Substitutions in a minibinder against the Staphylococcus aureus protein SAS1032

The target was the UPF0223 protein SAS1032 from Staphylococcus aureus.

Target sequence: MEYEYPIDLDWSNEEMISVINFFNHVEKYYESGVTAGDFMGAYKRFKEIVPAKAEEKQIFNTFEKSSGYNSYKAVQDVKTHSEEQRVTAKK

Starting binder sequence: SNVFRYVKERLREVAEEKGKDLEDLLNRFFNAAREVRRRSGSDSKLTPEIMLEAFREVIEELQ

A model of the two together, with the target as the first chain:
């Protein structure tokens, strides 16, 4: 599957890396599974960078259009698990 | 995969080959990407075109 991460060059280097890392966790959620604590840690950092809900929604929609991965649903699903649980996208 | 994954893997190979730190090469890559975008006057998105040009510049600096 060919797609790009929705990265903003106005972010600092550390912010760009952190946002890419969050989307790497979304990929893992769909492809192989992810530890809920690790995922939510990456999402917490993403929210520090992108605190506005409207911007988050735009970024998530952009990623879904190119990858097919629904970041919003991934976040909502992972939130219902304890931090030590492994979570994989429901089929 | 995507262009960023391709670039990161190539930078990883170069880092090992040249005895460099991948994190340092990634920082150089993002700095180059911002400069390429500044020169081109495009929007702020990290596009495949910007990534490939930034990658080329990093590799040239190491030679």
């Amino acid at each position: 599957m060919e797609y790009e991460y929705p990265i903003d060059l106005d972010w600092s280097n550390e912010e760009m890396i952190s946002v890419i890392n969050f989307f790497n966790h979304v990929e893992k959620y769909y492809e192989s599974g992810v530890t809920a604590g690790d995922f939510m840690g990456a999402y917490k950092r993403f929210k520090e960078i992108v605190p506005a809900k409207a911007e988050e929604k735009q970024i998530f929609n952009t990623f879904e259009k190119s990858s097919g991965y629904n970041s919003y649903k991934a976040v909502q699903d992972v939130k219902t698990h304890s931090e030590e649980q492994r979570v994989t996208a429901k089929k | 995969s995507n262009v960023f994954r391709y670039v990161k893997e190539r930078l990883r190979e170069v880092a090992e080959e040249k005895g460099k730190d991948l994190e340092d090469l990634l920082n150089r890559f993002f700095n180059a990407a911002r400069e390429v975008r500044r020169r081109s006057g495009s929007d702020s998105k990290l596009t495949p075109e910007i990534m490939l040009e930034a990658f080329r510049e990093v590799i040239e600096e190491l030679q």

No experimental data stand behind these structures or binding outcomes; all are computed predictions.

In round 1, introducing Ser1 to Tyr, Arg34 to Phe, Ser44 to His and Ile50 to Leu into the binder greatly lowered its predicted affinity. Arg34 had hydrogen-bonded to target Trp11 and Asn13, Ser44 to target Asp8 and Leu9, and Ile50 had rested against Leu9. The binder now sat differently, with Phe34 against target Tyr3 and Glu27 and the other new residues making no lasting contact.

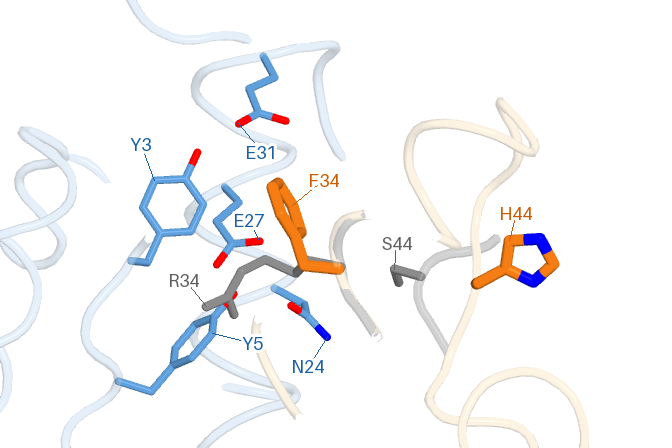
Arg34 to Phe and Ser44 to His, with the old binder overlaid on the new pose, old side chains gray, new ones orange, and target residues including Tyr3 and Glu27 blue. These views use one predicted model apiece and draw its polar contacts as dashes; only those that persist from model to model count as bonds in the text.

In round 2, Val3 to Arg and Ser44 to Tyr gave a modelled affinity that was severely compromised. Val3 had touched target Glu4, and Arg3 formed salt bridges with both Glu2 and Glu4. Tyr44 kept the backbone pairing with target Leu9 but lost the serine's hydrogen bond to Asp8, while binder Ile50 left Leu9. These losses may have outweighed the new charge pairs.

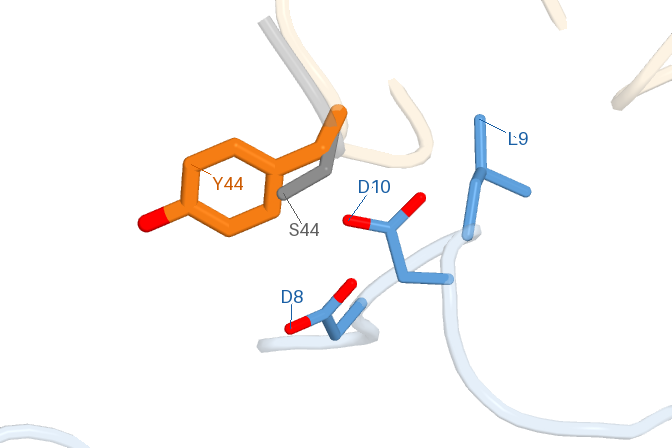
Ser44 to Tyr beside target Asp8, Leu9 and Asp10.

For round 3, Phe4 to Tyr with Asn27 to Asp, the computed binding outlook was slightly positive. In the first helix, Tyr4 preserved the ring's packing against target Tyr5 and Ile20. In the second, Asp27 hydrogen-bonded to target Asn13, which Asn27 had only grazed, plausibly because a carboxylate is a good acceptor for an amide. Both substitutions were carried forward.

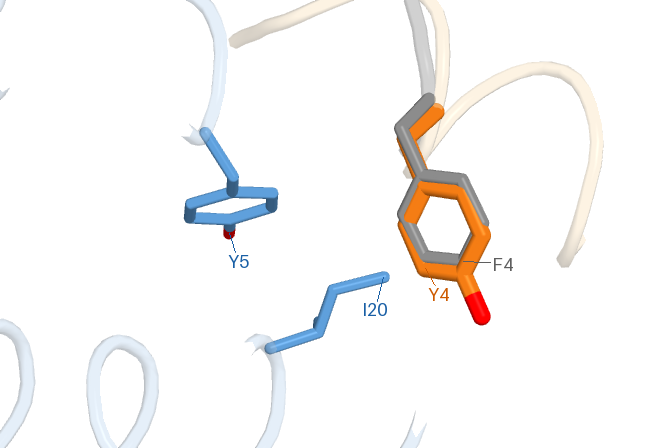
Phe4 to Tyr beside target Tyr5 and Ile20.

When Asp43 to Val was made in round 4, predicted binding went down relative to the best design so far. Neither residue at this loop position held a target contact. Elsewhere the binder's N-terminus rearranged and Arg34 lost a hydrogen bond to the backbone of target Leu9, but the contacts offered no direct explanation.

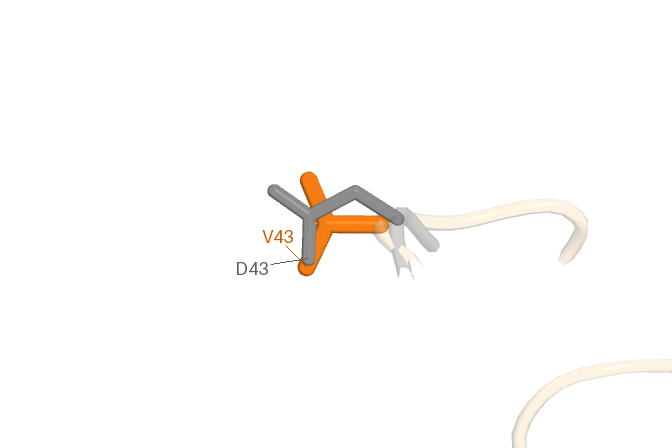
Asp43 to Val, with no target residue near enough to draw.

When the binder took on Tyr4 to Trp, Arg5 to Glu, Asp27 to Asn and Phe30 to Ile in round 5, the result was a large loss of predicted binding. The binder could no longer be placed reliably. Arg5 had paired with target Glu27, and Phe30 had covered target Asn13, Met16, Ile17 and Ile20, so charge reversal and removal of the ring were plausible causes, although neither was isolated.

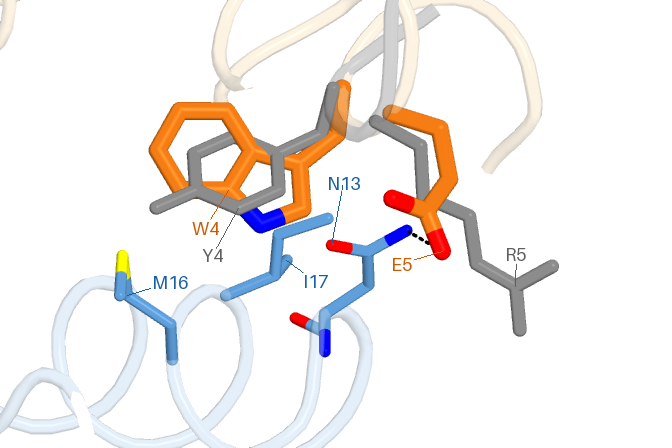
Tyr4 to Trp and Arg5 to Glu with target Asn13, Met16 and Ile17, the old binder overlaid on the new pose.

In round 6, introducing Asn2 to Val and Arg34 to Leu sharply lowered the expected affinity, and the binding geometry was again uncertain. Asn2 had hydrogen-bonded to the backbone of target Tyr3, and Arg34 to target Asn13 and the backbone of Leu9 and Trp11. Aliphatic side chains cannot make such bonds, which may explain the loss.

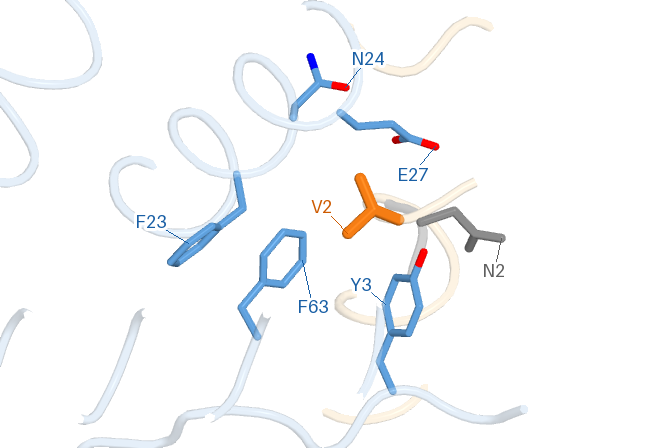
Asn2 to Val with target residues including Tyr3, Asn24 and Glu27, the old binder overlaid on the new pose.

Introduced alone in round 7, Arg34 to Lys gave an improved predicted affinity. Lysine kept the hydrogen bond to the backbone of target Trp11, gave up those to Leu9 and Asn13, and lay against Leu9 instead. A slimmer chain with a charged tip apparently suited this partly hydrophobic site, even with less hydrogen bonding. Lys34 was retained.

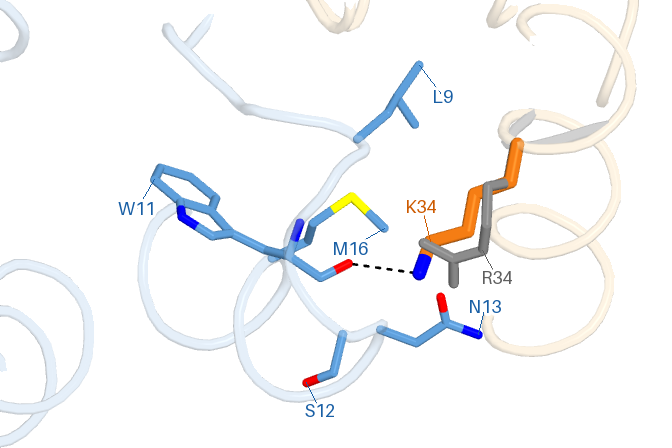
Arg34 to Lys among target Leu9, Trp11, Ser12, Asn13 and Met16.

For round 8, which combined Asn2 to Ser, Asn31 to Asp, Arg37 to Met and Leu52 to Arg, the modelled outlook was positive. Ser2 kept a hydrogen bond to target Tyr5 while shedding the asparagine's packing, and Asp31 kept one to target Asn13. Met37 stayed against target Leu9 and traded the arginine's salt bridge with Asp10 for hydrophobic contact with Ile7. In the third helix, where Leu52 had lacked a stable partner, Arg52 formed a salt bridge with target Glu2. The binder also shifted on the target, and no single substitution could be credited. All four were carried forward.

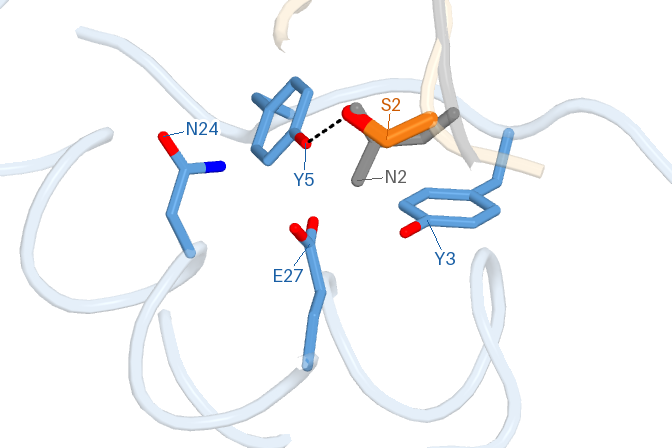
Asn2 to Ser with target Tyr3, Tyr5, Asn24 and Glu27, the old binder overlaid on the new pose.

When Met37 to Trp, Lys45 to Arg, Met51 to Ile and Arg52 to Lys were made in round 9, computed binding fell steeply. Arg45 and Lys52 preserved the salt bridges to target Glu4 and Glu2, respectively, and Trp37 additionally reached target Met16. However, Ile51 lost the methionine's contact with target Tyr5, and binder Lys34 came away from target Leu9. The bulky indole or the shorter, branched isoleucine may have spoiled the fit.

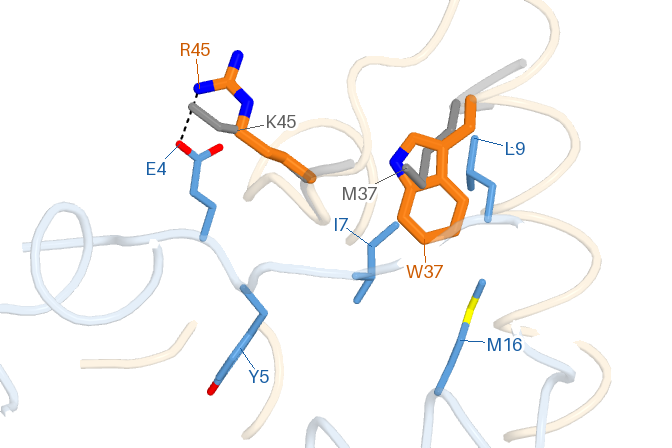
Lys45 to Arg and Met37 to Trp beside target Glu4, Tyr5, Ile7, Leu9 and Met16.

When the binder took on Tyr4 to Trp in round 10, the result was a loss of predicted binding. Tryptophan still lay against target Tyr5 and Ile20, and it hydrogen-bonded to Asn24 where tyrosine had packed. Nearby, binder Ser2 lost its bond to target Tyr5 and Arg5 its contact with target Asn24, suggesting that the larger ring disturbed its neighbours.

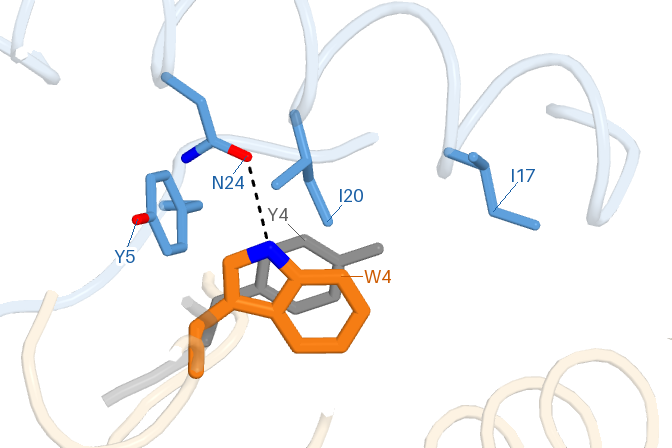
Tyr4 to Trp among target Tyr5, Ile17, Ile20 and Asn24.

In round 11, introducing Val7 to Ala, Phe30 to Met, Ser42 to Asn and Ser44 to Gly kept the expected affinity about the same. Met30 covered the same patch as phenylalanine, target Asn13, Met16, Ile17 and Ile20. Ser44 by now paired with target Ile7 through its backbone alone, as did glycine, and positions 7 and 42 had little or no contact. The substitutions were not adopted.

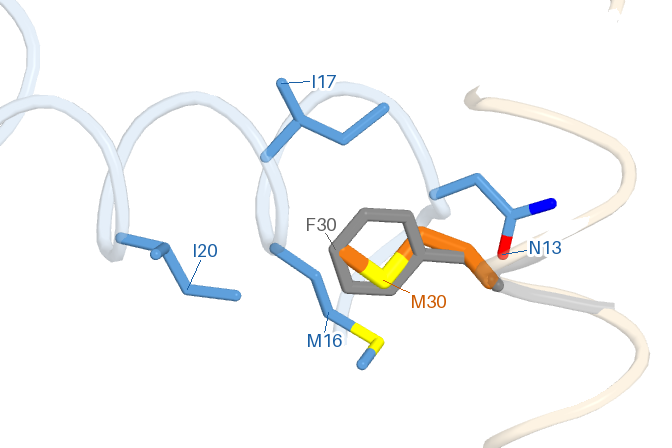
Phe30 to Met beside target Asn13, Met16, Ile17 and Ile20.

Introduced in round 12, Lys45 to Tyr gave a modelled affinity that was essentially conserved. This loop position lost its salt bridge with target Glu4 but still leaned on that residue and newly touched target Thr62, so added packing perhaps offset the lost charge pair. The best design so far kept Lys45.

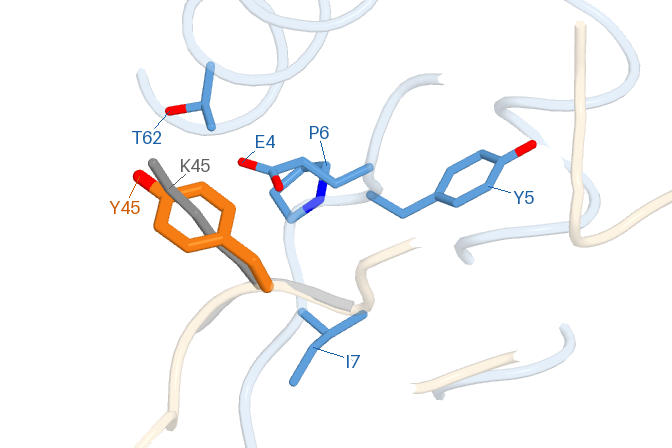
Lys45 to Tyr with target residues including Glu4 and Thr62.

For Arg5 to Ser in round 13, the predicted outlook was strongly negative. Arginine had stretched across target Asn24 to form salt bridges with Glu27 and Glu31, whereas serine held no contact, and the binder's N-terminus rearranged. As a lone substitution, this suggested that the acidic patch on the target helix called for a long, positive side chain.

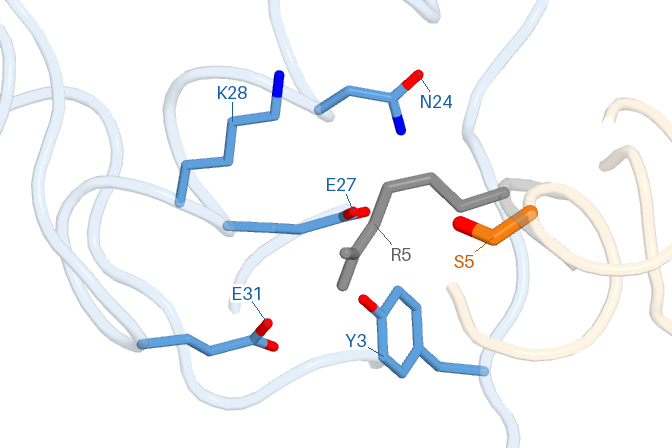
Arg5 to Ser with target residues including Asn24, Glu27 and Glu31.

When Lys34 to Arg and Leu46 to Phe were made in round 14, computed binding went down. Arg34 kept the lysine's contacts and added a hydrogen bond to the backbone of target Leu9. Phe46 kept the backbone pairing with target Tyr5 and extended the leucine's packing from Ile7 to Tyr5 and Ile20. These added contacts did not explain the decline, although it agreed with the preference for lysine in round 7.

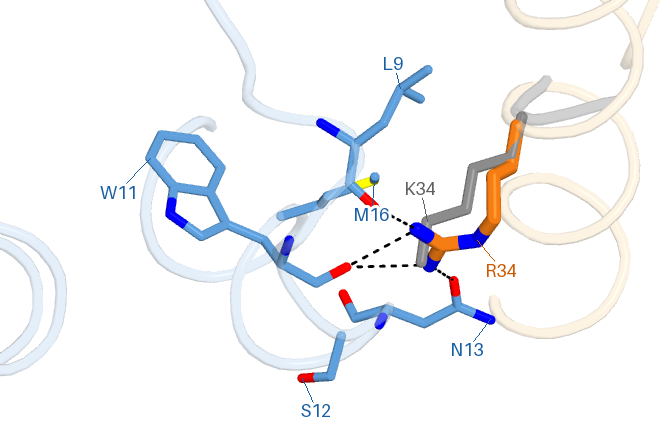
Lys34 to Arg among target Leu9, Trp11, Ser12, Asn13 and Met16.

When the binder took on Ser2 to Asp, Tyr4 to Phe, Lys34 to Arg and Leu46 to Phe in round 15, the result was a large loss of predicted binding. Asp2 engaged target Met1 instead of Tyr5, and Phe4 kept target Tyr5 and Ile20 but not Asn24. Arg34 and Phe46 behaved much as in round 14, though Arg34 no longer lay against target Leu9. The deeper loss implicated Asp2, Phe4 or both.

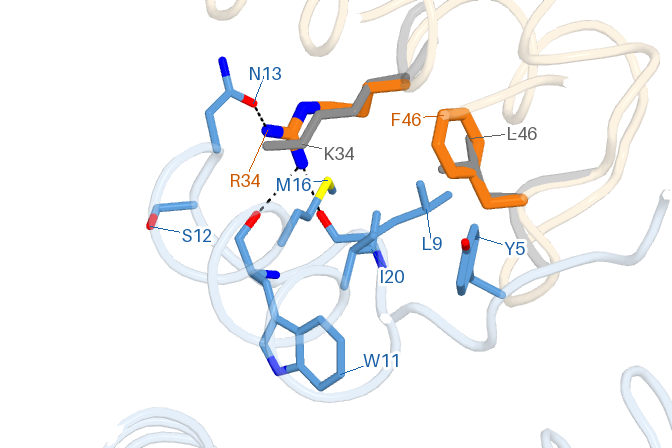
Lys34 to Arg and Leu46 to Phe with target residues including Tyr5, Leu9, Trp11 and Ile20.

The best design overall was that of round 8, which carried Asn2 to Ser, Phe4 to Tyr, Asn27 to Asp, Asn31 to Asp, Arg34 to Lys, Arg37 to Met and Leu52 to Arg. Its interface was modelled with confidence, and it was predicted to bind far better than the starting binder.

Final binder sequence: SSVYRYVKERLREVAEEKGKDLEDLLDRFFDAAKEVMRRSGSDSKLTPEIMREAFREVIEELQ

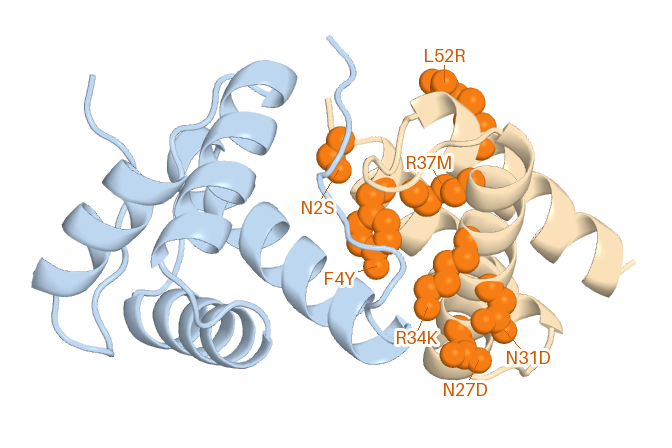
The whole final complex, with the target pale blue, the binder pale orange and the side chains that differ from the start as orange spheres.

The predictions favored a binder that held both the target's N-terminal loop and the helix after it. The clearest preferences, from lone substitutions, were for arginine at binder position 5, facing target Glu27 and Glu31; lysine over arginine at 34, beside target Leu9 and Trp11; and tyrosine over tryptophan at 4, against target Tyr5 and Ile20. Grouped substitutions gave less certain support to phenylalanine or methionine at 30 over target Met16, Ile17 and Ile20, and to aspartates at 27 and 31 around target Asn13. Along the target loop, the favored design used a small polar serine at 2, flexible methionines at 37 and 51, a positive charge at 52 for target Glu2, and backbone pairing at 44 and 46, while position 45 accepted lysine or tyrosine.

The predictions disfavored removing the long, positive side chain at binder position 5 and placing valine at 43. They also disfavored combinations with a hydrophobic residue at 34 or an aromatic ring at 37, 44 or 46, even when the larger side chain reached more of the target.